The target is urease subunit beta from Mycobacterium bovis: MIPGEIFYGSGDIEMNAAALSRLQMRIINAGDRPVQVGSHVHLPQANRALSFDRATAHGYRLDIPAATAVRFEPGIPQIVGLVPLGGRREVPGLTLNPPGRLDR

The starting binder was an antibody Fv: VH: QVQLQQSGPRLVRPSQTLSLTCAISGDSVSSRSAVWSWIRQSPSRGLEWLGRTYYRGTWQNDYAVSVKSRITVNPDTSRNQFTLQLNSVTPEDTALYYCARSGNPFLVNAIYAFEYWGQGTLVTVSS VL: QSALTQPASVSGSPGQSITISCTGTSSDPGLLQLVNWYQQHPDKAPKVLLYEVSKRPSGVSSRFSGSKSGNTASLTISGLQAEDQADYHCSSDKNFKTWVFGGGTKLTVL

In silico complex, binder last:
């Protein structure tokens, strides 16, 4: 009855809509070297060594603080949160210089 | 709710092709959330995953190394089903065959485990 | 095949806790990241108990818990009951390409 379909055990909250907008994705680095992906990268453009559902990730970026990155170690799956790419998470105009590891 | 209904012959002669069908209700074979597998079980080898088909913008297949040269798993979107074909069978292919659904491994809100199973089809390979 | 190793059998008395191990190879550190556990009663399809090591689907008793340490995943059944007598299988997906199953463990409730 309550298990599985209930995030907080109540059906009258907006949690289900918010949970659907917060896409989670499992990514594996199929390459042999670590890969970093910065907070502003359009996720389907991330390094080709990363395996994930790029079609579902279209229009998304990592749900991490601005000017941060996630490091993907070879062969180890990692779960990441995704948010829509856009002006909602604006980077302050000052210092965001991601490493040269971001791919197009 | 997802349900899987299997059909196909229960007796197959050696060297022939084993063909099974898994009809899907409560979901679409082309759902981007789903992965469709065939699994068999025998007393000597236990549970053995054979292969899968799934849609991610194009159709994808993965097969177990032990059967890769003989197996095909195909979707049929018009009938909302998927099939197993296993060529050149021998008595060692005698087993209880299951179809099963699991979630998309890249979407963590899906359950990436075999949550839904067909009823099973005991296939005997014998002359 | 032998990528996941389980004991052939375990036993326990009603009310006790038991643990079933599932050991992977040391050469594949990712193998145990997404371990699943299945319960199978005679003449029935397997039923998923746990996925991703320790997550329970809805409807699965909290008496079933999972953990992983080093190269071994474990299923723990607390408060053992007669209906827990069944076969138990671990499985995992290798590189998101192929599934493997352990050999299975027969649990006897004494």
């Amino acid at each position: 009855m309550i298990p599985g379909e209930i995030f907080y055990g109540s059906g009258d909250i907006e949690m289900n809509a918010a949970a659907l907008s917060r896409l989670q994705m499992r990514i594996i680095n199929a390459g042999d070297r670590p890969v970093q992906v910065g907070s502003h990268v359009h996720l389907p453009q991330a390094n080709r060594a990363l395996s994930f559902d790029r079609a579902t990730a279209h229009g998304y970026r990592l749900d991490i603080p601005a000017a941060t990155a996630v490091r993907f170690e070879p062969g180890i799956p990692q779960i990441v949160g995704l948010v829509p790419l856009g002006g909602r998470r604006e980077v302050p105009g000052l210092t965001l210089n991601p490493p040269g590891r971001l791919d197009r | 709710q997802v349900q899987l209904q299997q059909s196909g012959p229960r007796l197959v002669r050696p060297s022939q092709t084993l063909s099974l069908t898994c009809a899907i209700s409560g979901d679409s074979v082309s759902s981007r959330s789903a992965v469709w597998s065939w699994i068999r079980q025998s007393p000597s080898r236990g549970l053995e995953w054979l292969g899968r088909t799934y849609y991610r913008g194009t159709w994808q297949n993965d097969y177990a190394v032990s059967v890769k040269s003989r197996i095909t798993v195909n979707p049929d979107t018009s009938r909302n089903q998927f099939t197993l074909q296993l060529n050149s069978v021998t008595p060692e292919d005698t087993a209880l065959y299951y179809c099963a659904r699991s979630g998309n491994p890249f979407l963590v809100n899906a359950i990436y485990a075999f949550e839904y199973w067909g009823q099973g089809t005991l296939v005997t390979v014998s002359s | 095949q032998s990528a996941l190793t389980q004991p052939a059998s375990v036993s326990g008395s009603p009310g006790q806790s038991i643990t079933i191990s599932c050991t992977g190879t040391s050469s594949d550190p990712g193998l145990l990241q997404l371990v699943n556990w299945y319960q199978q009663h005679p003449d029935k399809a397997p039923k998923v108990l746990l996925y991703e090591v320790s997550k329970r689907p809805s409807g699965v008793s909290s008496r079933f818990s999972g953990s992983k340490s080093g190269n071994t995943a474990s299923l723990t059944i607390s408060g053992l009951q007669a209906e827990d007598q069944a076969d138990y299988h671990c499985s995992s997906d290798k590189n998101f390409k192929t599934w493997v199953f352990g050999g299975g463990t027969k649990l006897t409730v004494l």

The site centred on the target's strand residues Gln24, Arg26 and Ile79, with loops supplying Ile28, Phe52, Asp53 and Pro77. Target residues carry no prefix, H: and L: mark the antibody's heavy and light chains, and each chain is numbered sequentially. All structures and binding outcomes here were predicted by computer, not measured.

In CDR-H3, H:Asn104 hydrogen-bonded to Asp53, while H:Pro105 and H:Phe106 used their backbones to hydrogen-bond to Arg26. H:Phe106 also rested against Phe52 and Asp53, and H:Val108 against Gln24 and Ile79. From the light chain, L:Glu52 formed a salt bridge with Arg26, and L:Phe96 covered Arg26, Ile28 and Pro77.

The first mutant changed L:asparagine 95 to leucine and L:phenylalanine 96 to leucine, and was predicted to boost binding greatly. In CDR-L3, L:Asn95 had only grazed Ile28, whereas L:Leu95 settled against Ile28 and Ala30. L:Leu96 kept Arg26 and Ile28 but gave up Pro77. Aliphatic side chains plausibly suited this nonpolar patch, though neither mutation was tested alone. Both were carried forward.

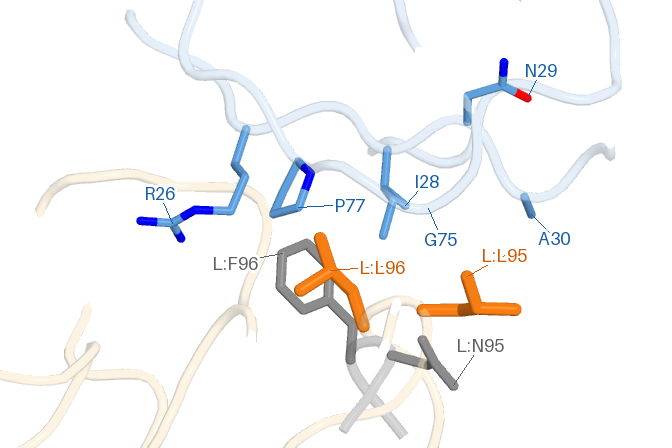
L:asparagine 95 to leucine and L:phenylalanine 96 to leucine, with old side chains gray, new ones orange, and target residues including Arg26, Ile28 and Ala30 blue. Only one of the repeated predictions is pictured each time, with dashes for its possible hydrogen bonds; the description keeps to bonds found in a majority of the models.

Changing H:serine 102 to alanine and H:valine 108 to proline was predicted to diminish binding sharply. Within CDR-H3, H:Ser102 had no lasting target contact, while H:Val108 lay against Gln24, Met25 and Ile79. The mutant could not be placed reliably on the target, leaving no new contacts to explain the loss, and it was dropped.

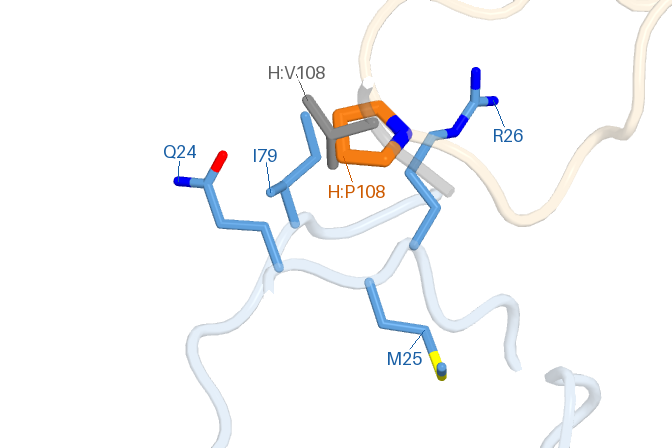
H:valine 108 to proline, beside Gln24, Met25, Arg26 and Ile79.

The next mutant paired H:valine 108 to proline with L:threonine 98 to isoleucine, and it too was predicted to diminish binding greatly. L:Thr98, in CDR-L3, had not engaged the target steadily, and again no trustworthy complex emerged. Proline restricts the backbone and might have altered CDR-H3, but its effect could not be separated from its partners'. Neither mutation was kept.

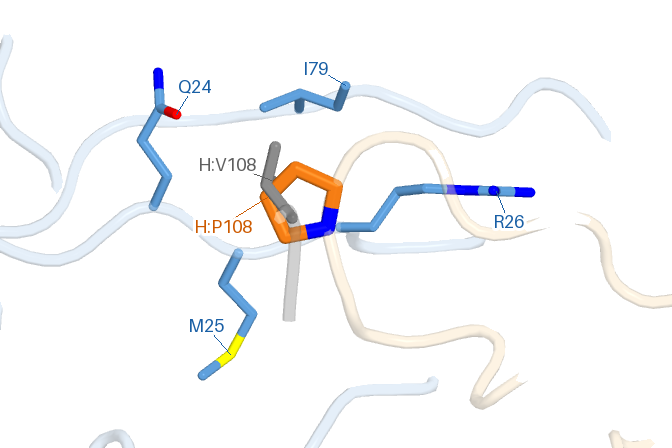
H:valine 108 to proline, shown with Gln24 through Arg26 and Ile79.

With L:glutamine 33 to asparagine and L:leucine 95 to asparagine, predicted binding was much diminished. L:Gln33, in CDR-L1, had leaned on Pro77, and L:Leu95 on Ile28 and Ala30. Shortening one side chain and making the other polar may have weakened both contacts, although the mutant's placement was too uncertain to show this. It was discarded.

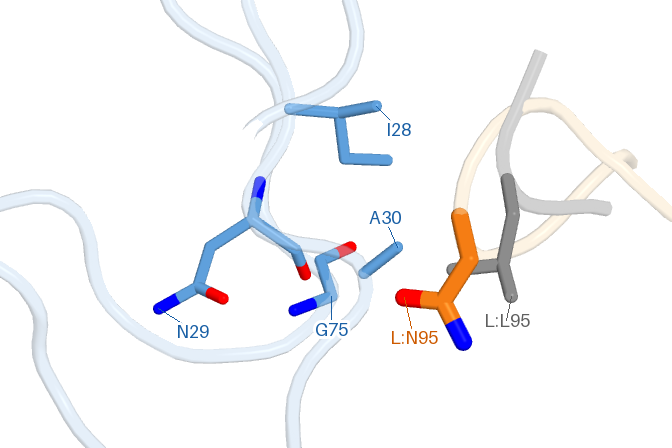
L:leucine 95 to asparagine, near Ile28, Asn29, Ala30 and Gly75.

Combining L:glutamine 33 to valine with L:leucine 95 to asparagine was likewise predicted to diminish binding severely. No dependable binding geometry was found, and the best design so far stood. The shared removal of leucine from beside Ile28 and Ala30 was a reasonable suspect, but both mutants had also lost the glutamine that met Pro77.

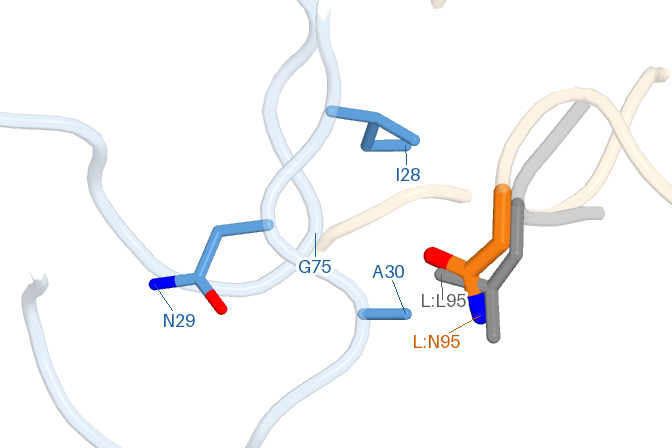
L:leucine 95 to asparagine, shown with Ile28 through Ala30 and Gly75.

Mutating H:alanine 110 to valine and H:glutamate 115 to aspartate left predicted binding about the same. Neither CDR-H3 position held the target before or after. Elsewhere, H:Asn109 gained a hydrogen bond and packing with Ser10, and L:Gln33 reached Ile76. However, Asp53 lost its salt bridge to H:Arg56 and its hydrogen bond to H:Asn104, and H:Val108 left Met25. These shifts may have cancelled out, and the pair was not retained.

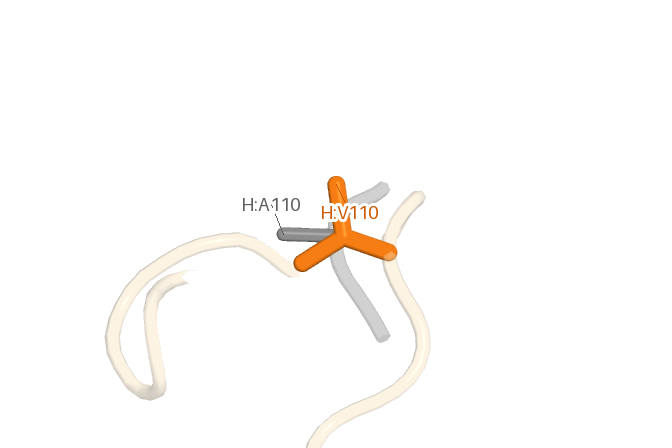
H:alanine 110 to valine, with no target residue near enough to draw.

A mutant carrying L:glutamine 33 to leucine and L:leucine 96 to valine was predicted to diminish binding steeply. The old residues had touched Pro77 and the Arg26–Ile28 pair, respectively. Valine is shorter than leucine and may have fallen short of that pair, or the loss of glutamine's amide may have mattered. Without a credible complex the cause stayed open, and the mutant was set aside.

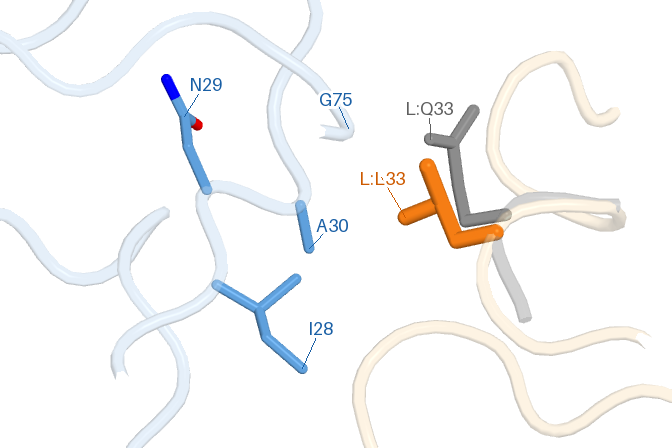
L:glutamine 33 to leucine, with the old binder overlaid on the new pose near Ile28, Asn29, Ala30 and Gly75.

Changing L:valine 53 to alanine and L:leucine 96 to phenylalanine was predicted to diminish binding. The CDR-L2 position made no persistent contact with either side chain. L:Phe96 met Arg26 and Ile28 as leucine had, but L:Leu95 lost Ile28 and H:Val108 lost Met25, while H:Arg56 gained packing against Asp53. The bulkier ring perhaps crowded its neighbour off Ile28. Both mutations were left behind.

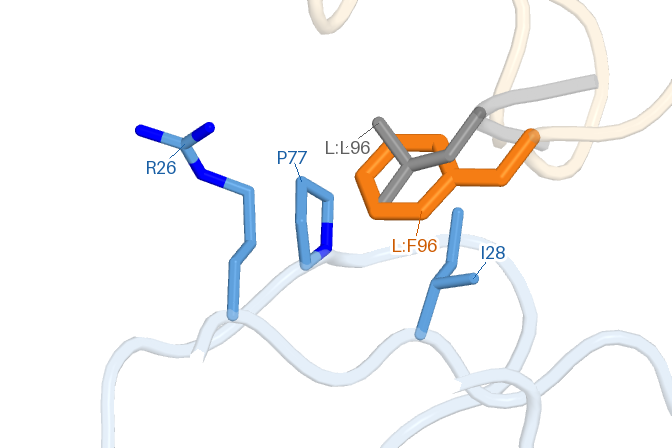
L:leucine 96 to phenylalanine, beside Arg26, Ile28 and Pro77.

Together, H:serine 33 to leucine and H:valine 108 to proline were predicted to boost binding, and this became the best design so far. The contacts did not explain why: neither H:Ser33 nor H:Leu33, in CDR-H1, held the target, and H:Pro108 touched Gln24, Met25 and Ile79 just as valine had. Proline may have steadied the loop in a useful shape, but given its earlier showings, any benefit seemed to depend on the accompanying residues.

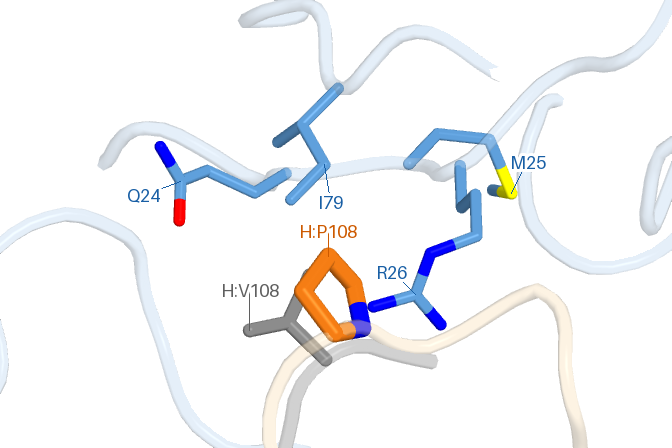
H:valine 108 to proline, with the old binder overlaid on the new pose beside Gln24, Met25, Arg26 and Ile79.

Predicted binding was essentially unchanged by H:serine 102 to glutamate and H:phenylalanine 106 to tyrosine. H:Glu102, like the serine, found no stable partner on the target. H:Tyr106 preserved the backbone hydrogen bond with Arg26 and the packing against Ser51, Phe52 and Asp53, suggesting that either aromatic ring could serve. The mutant was not adopted.

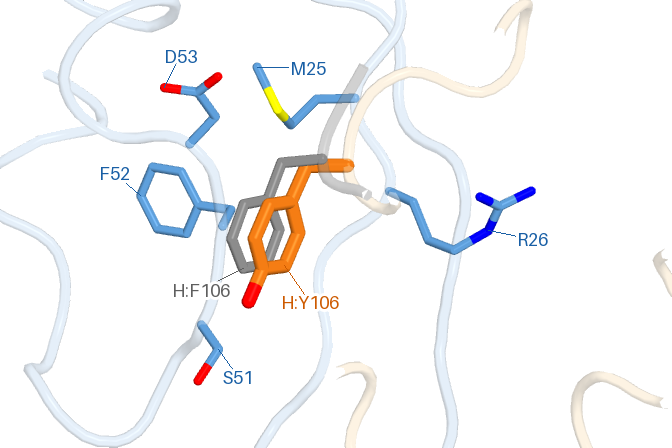
H:phenylalanine 106 to tyrosine, among Met25, Arg26, Ser51, Phe52 and Asp53.

When H:phenylalanine 106 to tyrosine came with H:proline 108 to valine, the pair was predicted to diminish binding. Yet the existing contacts at both positions survived, H:Tyr106 added a hydrogen bond to Ser51, H:Tyr55 reached Pro99, and H:Thr58 reached Pro99 and Gly100. Since tyrosine had been tolerated in the previous mutant, losing proline's rigidity was the likelier cause, though the contacts gave no explanation. H:Phe106 and H:Pro108 stayed.

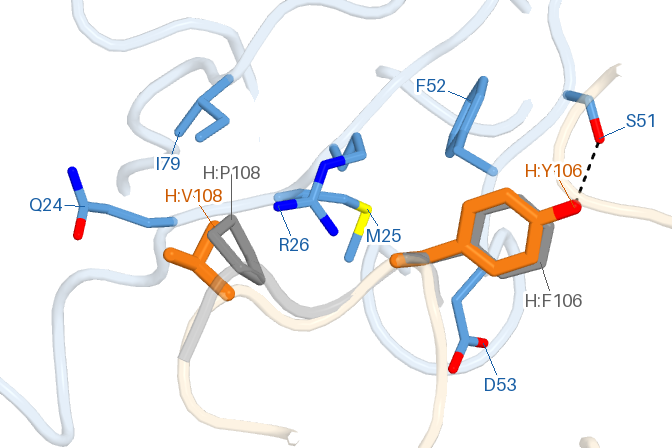
H:phenylalanine 106 to tyrosine and H:proline 108 to valine, with the old binder overlaid on the new pose near Gln24 through Arg26, Ser51 through Asp53, and Ile79.

Mutating H:glutamine 60 to serine and H:alanine 110 to leucine was predicted to boost binding, and both were carried forward. Neither position, in CDR-H2 and CDR-H3 respectively, made a lasting target contact before or after, and L:Leu95 even lost Ala30. The contacts thus left the gain unexplained, although an indirect effect on loop shape was possible.

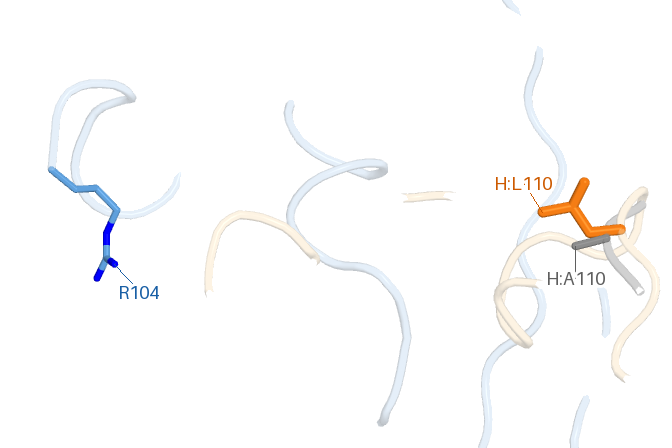
H:alanine 110 to leucine, shown with the target's Arg104.

The combination of H:arginine 32 to asparagine and L:leucine 96 to phenylalanine was predicted to diminish binding and was not kept. In CDR-H1, a glancing contact with Ala55 gave way to equally faint ones with Asp53 and Thr56. L:Phe96 added Pro77, and new packing joined H:Arg56 to Asp53 and H:Pro108 to Arg26. However, Arg26 lost L:Leu34 and now lay near the similarly charged L:Lys55. L:Leu95 again slipped off Ile28, supporting the idea that the ring disturbed its neighbours.

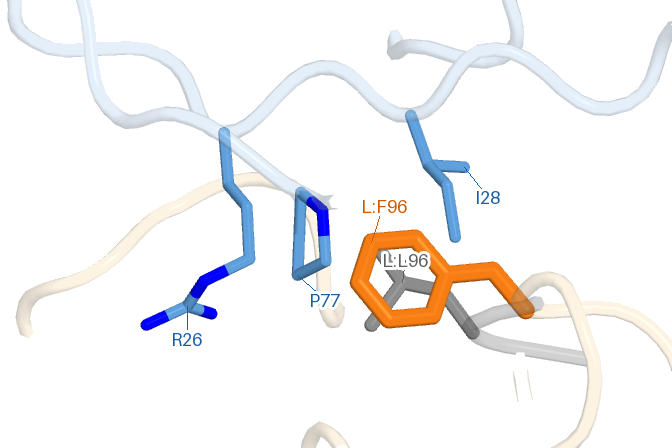
L:leucine 96 to phenylalanine, shown with Arg26, Ile28 and Pro77.

Changing L:glycine 30 to threonine and L:glutamine 33 to tryptophan made little difference to predicted binding. In CDR-L1, L:Thr30 pressed against Gly75, which glycine had only brushed, and L:Trp33 covered Ile76 as well as Pro77. H:Arg56 also gained packing with Asp53. Covering more of this target loop apparently brought no net benefit, and the mutations were dropped.

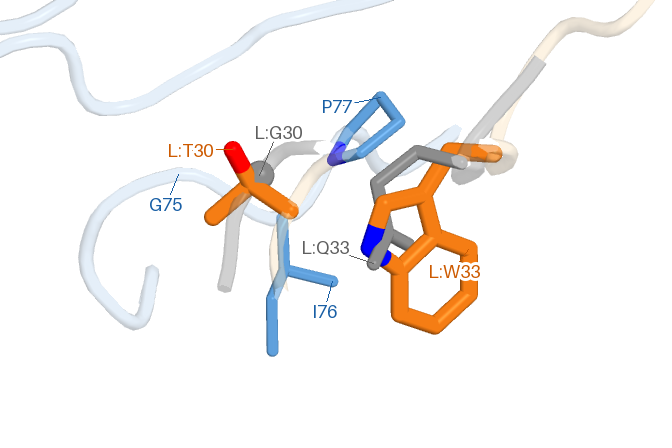
L:glycine 30 to threonine and L:glutamine 33 to tryptophan, beside Gly75, Ile76 and Pro77.

The best design overall carried H:Leu33, H:Ser60, H:Pro108, H:Leu110, L:Leu95 and L:Leu96. Its interface was modelled with confidence, and it was predicted to bind far better than the start.

Its sequence was: VH: QVQLQQSGPRLVRPSQTLSLTCAISGDSVSSRLAVWSWIRQSPSRGLEWLGRTYYRGTWSNDYAVSVKSRITVNPDTSRNQFTLQLNSVTPEDTALYYCARSGNPFLPNLIYAFEYWGQGTLVTVSS VL: QSALTQPASVSGSPGQSITISCTGTSSDPGLLQLVNWYQQHPDKAPKVLLYEVSKRPSGVSSRFSGSKSGNTASLTISGLQAEDQADYHCSSDKLLKTWVFGGGTKLTVL

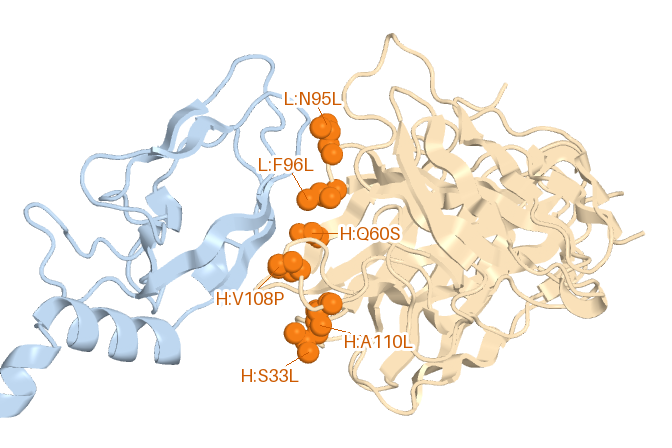
The whole final complex, with the target pale blue, the binder pale orange, and side chains that differ from the start as orange spheres.

For this target, the predictions favored a binder that surrounds Arg26, with backbone hydrogen bonds from H:Pro105 and H:Phe106, a negative charge from L:Glu52, and nonpolar packing from L:Leu34 and L:Leu96. Asp53 was met by the positive H:Arg56 and the polar H:Asn104, although neither was varied. An aromatic ring at H:106 suited Ser51 through Asp53. A compact nonpolar residue at H:108 suited Gln24, Met25 and Ile79, with proline favored only in designs that also had H:Leu33. Around Ile28, the preference was for leucines at both L:95 and L:96.

The predictions argued against asparagine at L:95, phenylalanine or valine at L:96, and asparagine, valine or leucine in place of L:Gln33, though each was tested alongside another mutation. Extra contacts at the rim did not reliably boost predicted binding, whereas H:Ser60 and H:Leu110 together did so without any steady hold on the target.